A phenylalanine near the end of a helix is the landmark of our site on a DUF982 domain-containing protein from Mesorhizobium. Methionine and isoleucine lie beside it, and a neighbouring helix brings charged side chains.

The target sequence: MALHWFNPPVPVRTERPGIIRNVNNAEKAGEELMKWTKRGPCWDLAVRVCMAVIFDEMGAEEARKAFLAAAKEEGTLLPPNGK

Our starting binder, a nanobody of 118 residues: QVQLQESGGGLVQAGGSLRLSCTTSGFGSGLLSVSWFRQAPGEEREFVGRIVLAFDAARYADSVKGRFTISRDNAKNTFYLQMNSLKTEDTAVYYCAALHSDGEDDYWGQGTQVTVSS

Here is the predicted structure of the unmutated complex.
């Protein structure tokens, strides 16, 4: 029963301006998802995939991809090089 | 110091019910999930169920689905395993385990014996 690591991490903005969170596992991705407000189709998929990954039904890369798409949808995704 | 302690085990007749407790301490905001496992003599440890705190959602092994329920009491830092319609094959030592965000190995309690008599 280990954390389901993302590699590379997904960088997102936090509640605090200027503070970045590098989300590096599916469990932390779940915590971030539940803070977000838009909750569109990418968000819905990310919740389902993160649950499946946490219960060892899917691989962690699937949750990383879904979370990245949900972060774009929420408008909180940061590019790796600061864009 | 992070600790888990199970309680509530005992002897119960088949068809009966029992509620186990897992009290957590020292985890702060880093607790990610709590799982229940069981181990009968001469057998490998078997997954029973897990609650994922971010989603407030639990899933269960097929052998207990519909009979066992995990719940939590945040004020008491306690997780419960409600076991209904118990069968003799549910006899085991039951363990709770916690996944912490620190990335270390799982934290385990010492276990509580459940014995289901016919």
């Amino acid at each position: 029963m280990a954390l389901h690591w993302f590699n590379p991490p997904v960088p997102v903005r936090t509640e605090r301006p200027g503070i970045i969170r590098n989300v590096n596992n599916a469990e932390k991705a779940g915590e971030e998802l539940m803070k977000w407000t838009k909750r569109g189709p990418c968000w819905d998929l990310a919740v389902r995939v993160c649950m499946a990954v946490i219960f060892d039904e899917m691989g962690a890369e699937e949750a990383r991809k879904a979370f990245l798409a949900a972060a774009k949808e929420e408008g909180t995704l940061l590019p790796p090089n600061g864009k | 110091q992070v600790q888990l302690q199970e309680s509530g085990g005992g002897l119960v007749q088949a068809g009966g019910s029992l509620r186990l407790s897992c009290t957590t301490s020292g985890f702060g905001s880093g607790l990610l999930s709590v799982s229940w496992f069981r181990q009968a003599p001469g057998e490998e440890r078997e997954f029973v169920g897990r609650i994922v705190l971010a989603f407030d959602a639990a899933r269960y092994a097929d052998s207990v689905k519909g009979r066992f329920t995990i719940s939590r009491d945040n004020a008491k830092n306690t997780f419960y395993l409600q076991m209904n319609s118990l069968k003799t094959e549910d006899t085991a030592v039951y363990y709770c385990a916690a996944l912490h965000s620190d990335g270390e190995d799982d934290y385990w309690g010492q276990g509580t014996q459940v014995t289901v008599s016919s």

Nothing here is measured at the bench; structures and binding effects alike are computed predictions. Numbering is sequential along each chain, rather than by an antibody scheme.

At the start, the binder's CDR2 loop surrounds that landmark, target Phe55, with Arg50, Val52 and Arg59. The binder has its own Phe55, so watch which chain is meant. Each mutant is built from and compared with the parent, the best design up to that point.

Q: If we adopted Ala58Ser/Ser101Pro, would it be worth keeping?

A: No, predicted binding declines sharply. In the parent, binder Ala58 grazes target Phe55, and binder Ser101 in CDR3 grazes target Leu3 and Lys28. Proline might distort the loop, but the mutant cannot be placed reliably, and such faint contacts do not explain the loss.

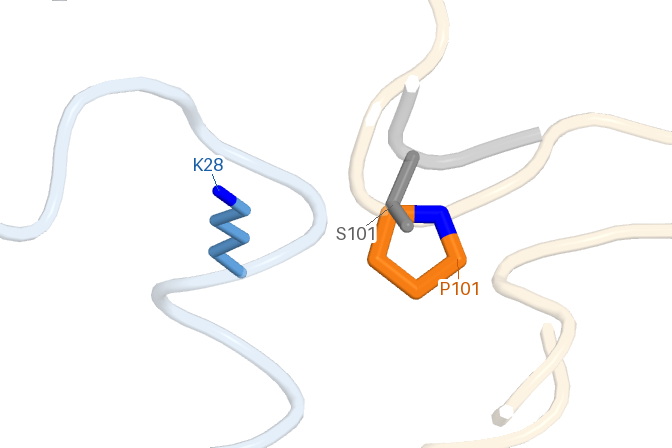
Ser101Pro beside target Lys28, with the old side chain gray, the new one orange and the target blue. Throughout, dashed lines are the polar contacts of just the one model drawn; the text counts only contacts that most of the models share.

Q: Would Ser35Val/Phe55Tyr strengthen the binder's grip?

A: No, it weakens the modelled grip. Binder Phe55 nestles among target Gly30, Met34, Val47, Cys50 and Met51, while binder Ser35 just reaches target Met1. Tyrosine's hydroxyl may be costly to bury in that nonpolar patch, though with two mutations and no dependable pose we cannot assign blame.

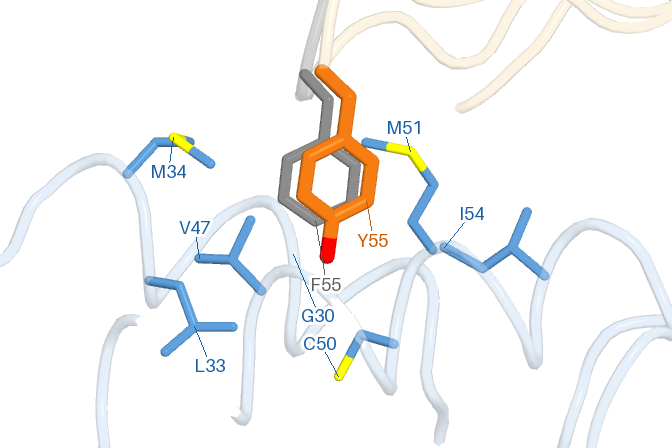
Phe55Tyr among target Gly30, Met34, Val47, Cys50 and Met51.

Q: Does Arg50Lys/Arg59Glu reduce affinity for the target?

A: Yes, predicted affinity falls steeply. Both binder arginines lean on target Phe55; Arg50 also meets target Met1, and Arg59 forms a salt bridge with target Glu57. No clear pose emerges for the mutant, but glutamate would plausibly turn that attraction into repulsion.

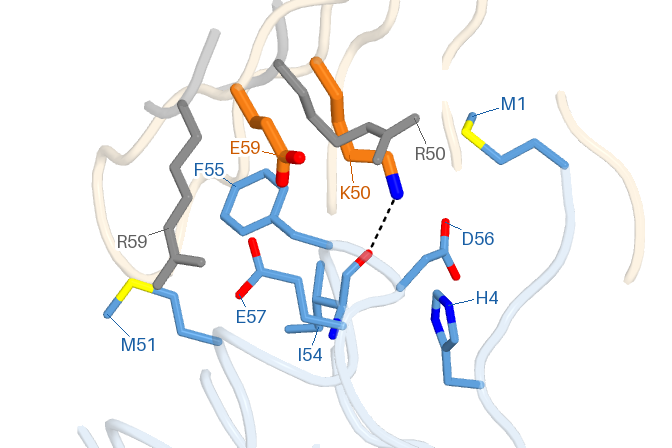
Arg50Lys/Arg59Glu near target Met1, Phe55, Asp56 and Glu57.

Q: Is Ser35Met/Arg50Leu/Asp106Ile positive, negative or null for affinity?

A: Strongly negative, by prediction. All three original residues lie by target Met1, with binder Arg50 also against target Phe55. Hydrophobic replacements might seem to suit those neighbours, yet the binder's placement becomes uncertain. Matching grease to grease is apparently not enough.

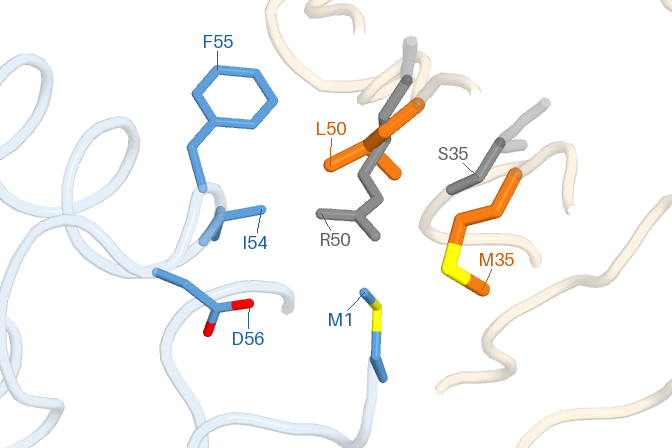
Arg50Leu and Ser35Met near target Met1, Ile54, Phe55 and Asp56.

Q: Would Leu32Phe/Ala57Val/Asp102Glu be worth adopting?

A: Yes, predicted binding improves, and this becomes the parent. In CDR1, Leu32 meets only target Glu27, whereas phenylalanine extends to target Leu3, Lys28 and Glu31. Remember that charged residues have carbon stems on which a ring can rest. Binder Val57 firms up a faint touch on target Met51, Glu102 finds no lasting partner, and binder Phe55 lets go of target Cys50. Fuller packing probably explains the gain.

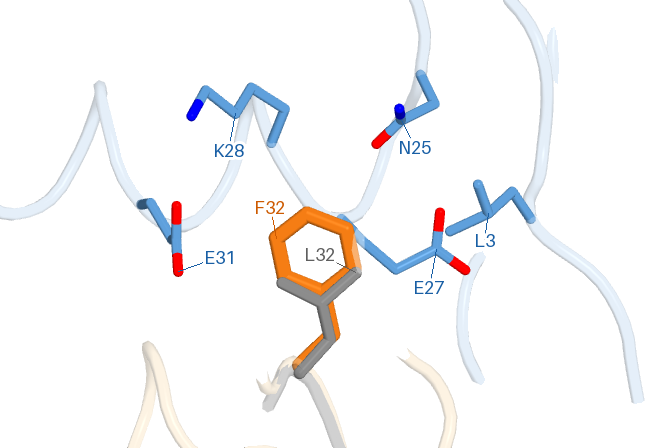
Leu32Phe beside target Leu3, Glu27, Lys28 and Glu31.

Q: Would Phe32Leu/Val52His tighten the grip?

A: No, the expected grip is far weaker, with no trustworthy pose. We remove the new ring and also replace binder Val52, which sits against target Ile54 and Phe55. Histidine may be too bulky and polar for that spot.

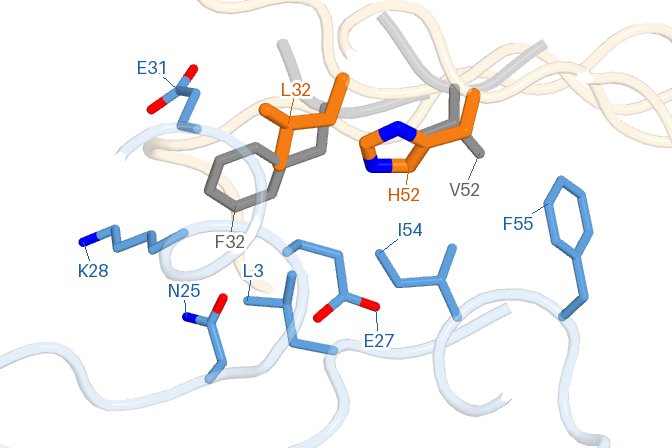
Phe32Leu/Val52His with target Glu27, Lys28, Glu31, Ile54 and Phe55.

Q: Does Phe32Leu/Phe55Tyr/Ser101Arg lower affinity?

A: Yes, computed affinity drops greatly. The binder loses its ring over target Glu27 and Glu31, adds a hydroxyl to the ring facing target Met34 and Met51, and puts a long cation where serine brushes target Leu3. Any could contribute, and the mutant's placement is too uncertain to tell.

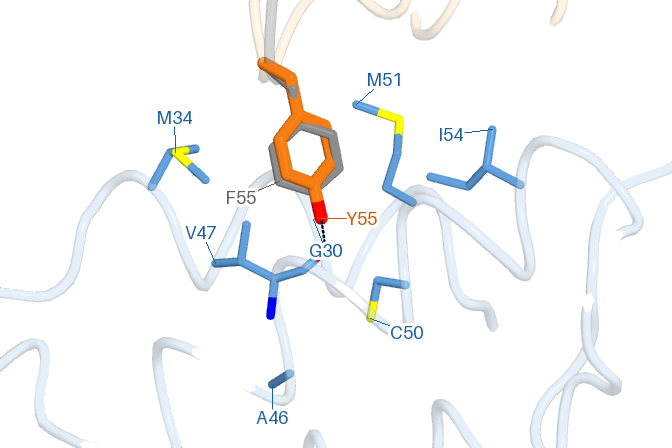
Phe55Tyr amid target Gly30, Met34, Val47 and Met51.

Q: How would you rate Phe32Asn/Leu99Val/Ser101Tyr: positive, negative or null?

A: Very negative for predicted affinity. Binder Asn32 retains only target Glu27, and shortening binder Leu99 gives up target Ala2 and Glu27. There are gains: Tyr101 rests on target Lys28 and Glu31 and makes a backbone hydrogen bond to target Asn25, while binder Arg50 bonds to the backbone of target Ile54 and pairs with target Asp56. The lost nonpolar packing seems to outweigh them.

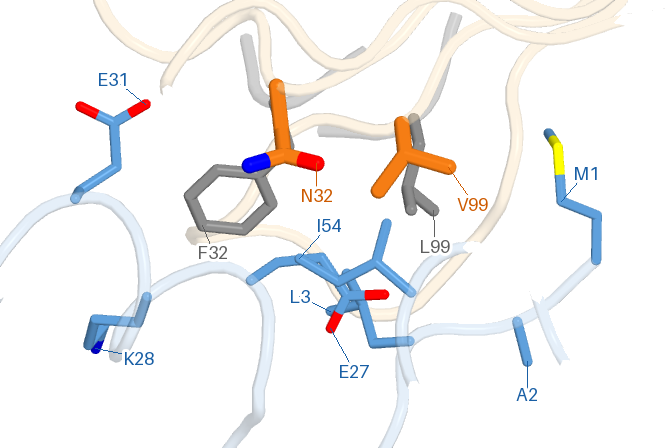
Phe32Asn and Leu99Val near target Ala2, Leu3, Glu27 and Glu31.

Q: If we made Phe32Leu/Val57Ala, would we keep it?

A: No, predicted binding declines. Binder Leu32 again reaches only target Glu27, while Ala57 still contacts target Met51. This double reversal suggests that the earlier gain owes something to these positions, and the contacts point toward the ring.

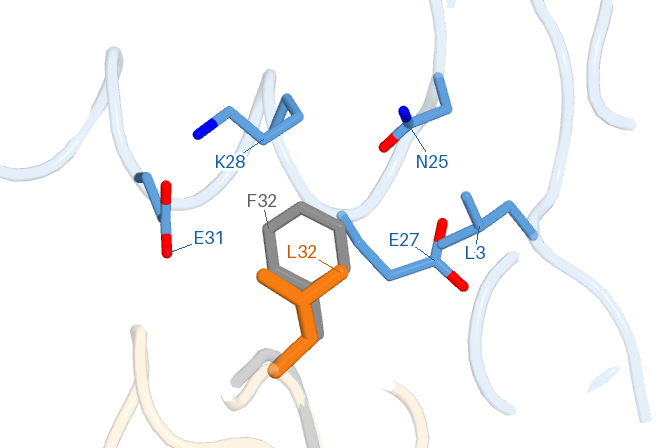
Phe32Leu beside target Leu3, Glu27, Lys28 and Glu31.

Q: Would Ser101Ile/Asp105Arg strengthen the hold on the target?

A: Yes, modelled binding strengthens, giving us a new parent. Where serine only skims target Leu3, Ile101 lies across target Glu27, Lys28 and Glu31, presumably covering their carbon stems. Binder Phe32 trades target Leu3 and Lys28 for target Ile54, which binder Val52 releases, and binder Glu102 pairs with target Lys28. Position 105 has no stable contact before or after, though its charge reversal could still matter.

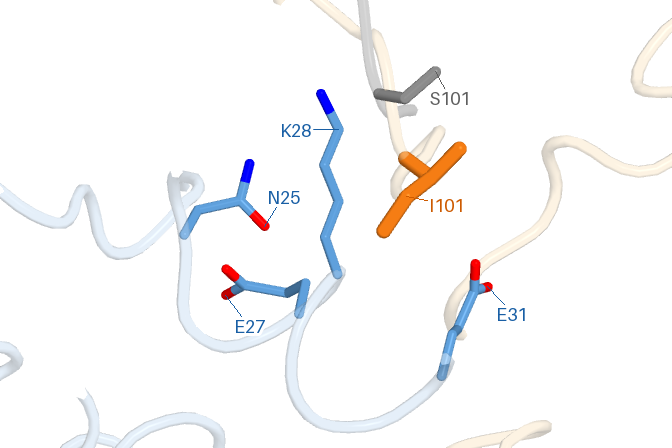
Ser101Ile beside target Asn25, Glu27, Lys28 and Glu31.

Q: Does Arg50Val/Ala98Ile reduce affinity?

A: Yes, predicted affinity decreases a great deal. Binder Val50 keeps target Phe55 but loses Met1, and binder position 98 swaps a glancing touch on target Met1 for one on Glu31. The whole binder shifts, its Phe32 leaving target Glu27 for Gly30, Met34 and Cys50, apparently a poorer seat.

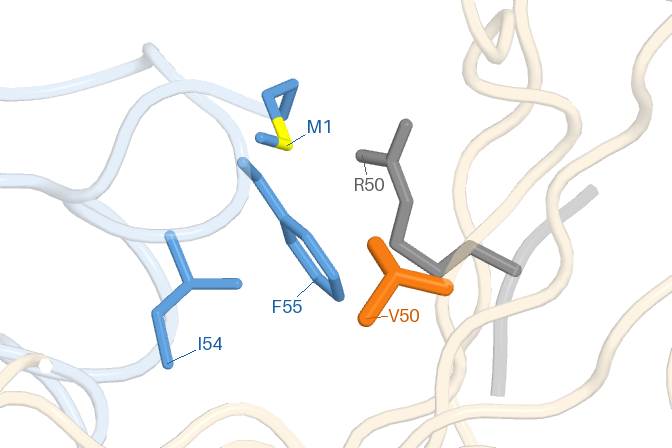
Arg50Val near target Met1, Ile54 and Phe55.

Q: Positive, negative or null for Arg50Phe/Arg59Gly/Ala97Arg?

A: Heavily negative, the prediction says, and no pose is convincing. Glycine removes the binder side chain that spans target Phe55 and Glu57. Binder Arg50 and, more faintly, Ala97 adjoin target Met1, where their replacements may fit badly. We cannot separate these effects.

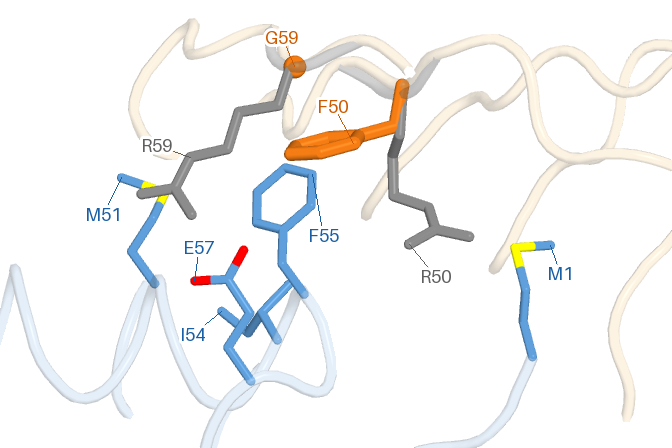
Arg50Phe and Arg59Gly, laid onto the parent's pose, near target Met1, Phe55 and Glu57.

Q: Would Gly30Ser/Ala54Ile/Asp56Gly be worth keeping?

A: Yes, computed binding improves, and all three pass into the parent. Binder Ala54 contacts only target Glu31; isoleucine adds target Gly30 and Met34, plausibly filling the room that glycine leaves on the helix. Binder Ser30 and Gly56, like their predecessors, make no persistent contact, but may alter loop shape. Binder Arg50 gains a salt bridge to target Asp56, while binder Glu102 loses its bridge to target Lys28.

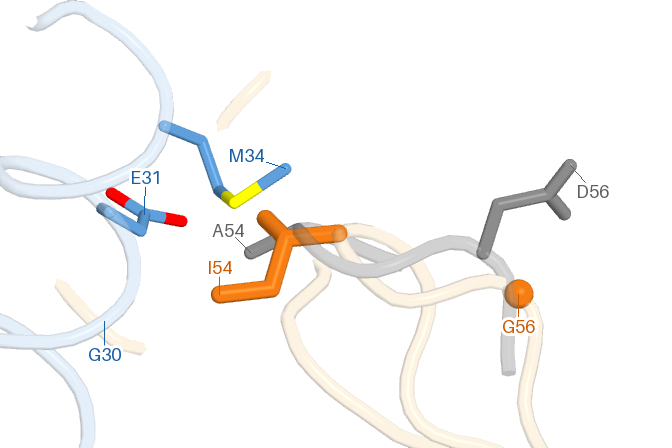
Ala54Ile and Asp56Gly with target Gly30, Glu31 and Met34.

Q: Would Phe55Leu/Leu99Ile firm up the grip?

A: No, the predicted grip is much weaker. Binder Leu55 keeps target Met34 and Met51 but misses target Ile54, and binder Ile99 keeps target Leu3 but misses Glu27. Both swaps preserve hydrophobicity, so size and shape probably matter at one or both positions.

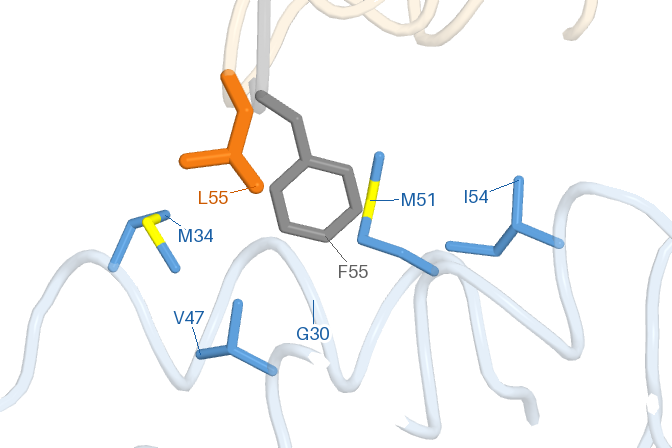
Phe55Leu among target Met34, Val47, Met51 and Ile54.

Q: Does Ile101Gln/Glu104Asn/Arg105Lys cost affinity?

A: Yes, expected affinity falls sharply. In the parent, binder Glu104 rests on target Trp5, hydrogen-bonds to Asn24 and forms a salt bridge with Lys28; the shorter, neutral asparagine keeps only Trp5. Binder Gln101 gains a hydrogen bond to target Glu31 but leaves Glu27 and Lys28, and Lys105 loses a faint touch on target Leu3. The new bond seems poor compensation.

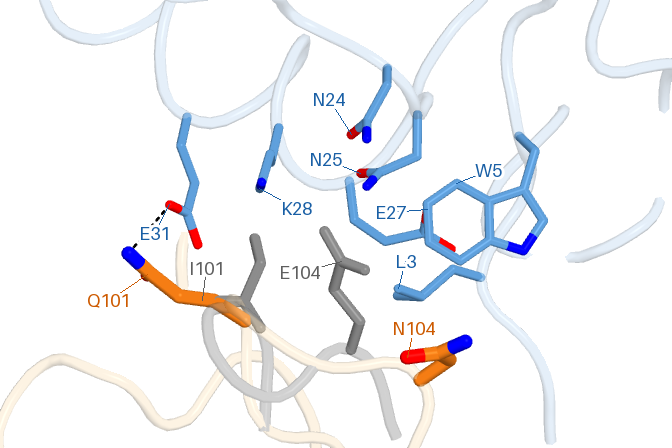
Glu104Asn and Ile101Gln near target Trp5, Asn24, Lys28 and Glu31.

Q: Would you call Arg50His/Phe55Val/Arg59Trp positive, negative or null?

A: Deeply negative for computed affinity, with no reliable placement. The mutations remove the arginines that pair with target Asp56 and Glu57 and shrink the side chain lying against target Met34, Met51 and Ile54. CDR2 probably loses charge pairing and packing together.

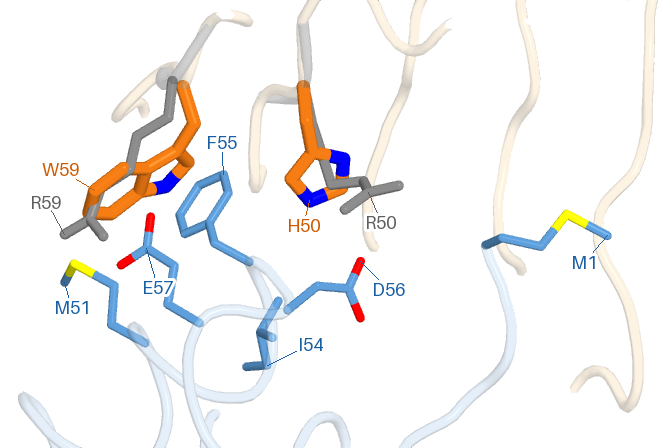
Arg59Trp and Arg50His, laid onto the parent's pose, near target Phe55, Asp56 and Glu57.

Q: If Glu104Gln/Arg105Gln were adopted, would it earn its place?

A: No, predicted binding declines. Glutamine is about glutamate's size, yet binder Gln104 loses hold of target Trp5, Asn24 and Lys28, suggesting that charge anchors it there. Binder Glu102 takes over the salt bridge to Lys28, perhaps softening the loss. Gln105 also drops a light contact with target Leu3, so position 104 is not isolated.

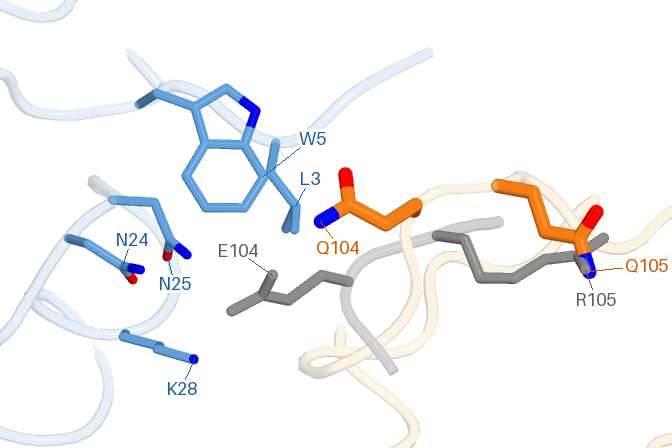
Glu104Gln/Arg105Gln near target Leu3, Trp5, Asn24 and Lys28.

Q: Would Arg50Trp/Asp106Tyr strengthen the grip?

A: No, modelled binding stays roughly where it was, and the parent stands. Binder Trp50 gives up the salt bridge to target Asp56 but covers target Met1 and Ile54 as well as Phe55. Binder position 106 meets target Met1 either way. The broad ring may offset both the lost bridge and the packing that binder Ile54 and Val57 lose.

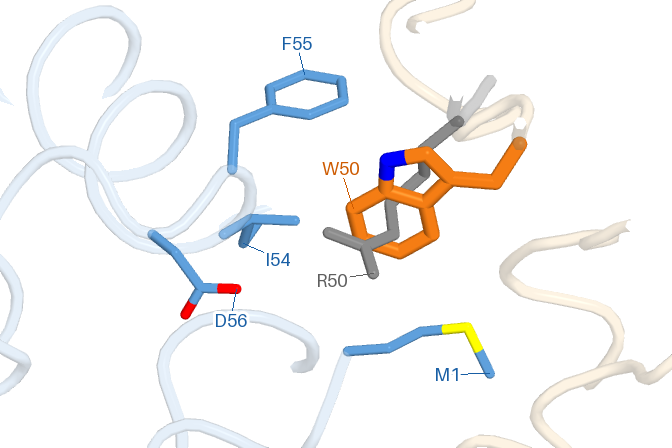
Arg50Trp beside target Met1, Ile54, Phe55 and Asp56.

Q: Does Val57Ala/His100Asp/Gly103Ala reduce affinity?

A: No, predicted affinity seems steady, and we keep the parent. Binder Ala57 loses target Met51 but retains target Phe55, while binder positions 100 and 103 have no regular partner before or after. Binder Glu102 no longer crowds the like charge of target Glu31, which might balance a small packing loss.

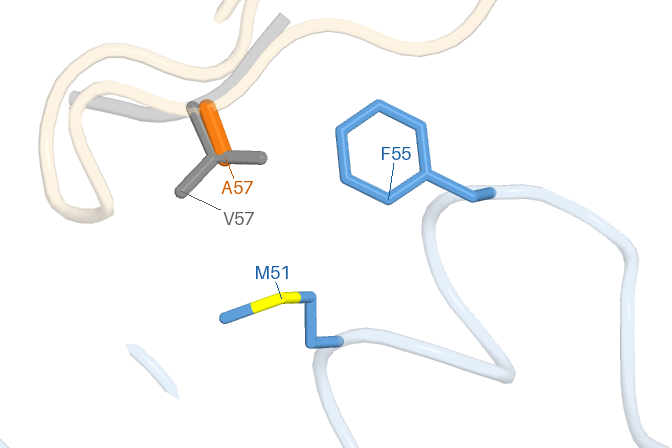
Val57Ala beside target Met51 and Phe55.

The best design overall carries Gly30Ser/Leu32Phe/Ala54Ile/Asp56Gly/Ala57Val/Ser101Ile/Asp102Glu/Asp105Arg. It is predicted to bind far better than the start, and its interface is modelled with confidence.

Its sequence: QVQLQESGGGLVQAGGSLRLSCTTSGFGSSLFSVSWFRQAPGEEREFVGRIVLIFGVARYADSVKGRFTISRDNAKNTFYLQMNSLKTEDTAVYYCAALHIEGERDYWGQGTQVTVSS

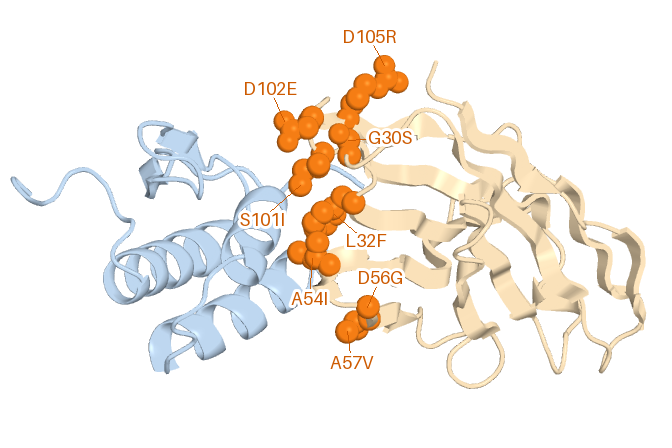
The final complex, with the target pale blue, the binder pale orange and side chains that differ from the start as orange spheres.

So what does this target want from a binder? The predictions favor substantial nonpolar side chains along its helices, even the charged one. Binder Phe32 and Ile101 cover target Glu27 and Glu31, binder Leu99 spans target Leu3 and Glu27, binder Ile54 sits over target Gly30, and binder Phe55 lies against target Met34, Met51 and Ile54. Around target Phe55 they favor compact binder residues, valine at 52 and valine or alanine at 57.

At the edges they favor complementary charge: binder Arg59 for target Glu57, and binder Glu104 for target Lys28. Binder position 50 seems to need reach, either from arginine pairing with target Asp56 or from tryptophan's broad face.

Because the mutations come in groups, the cautions are inferences. The predictions argue against shrinking binder Phe32, shrinking or hydroxylating binder Phe55, putting a beta-branched residue at 99 or histidine at 52, and removing the charges at 59 and 104.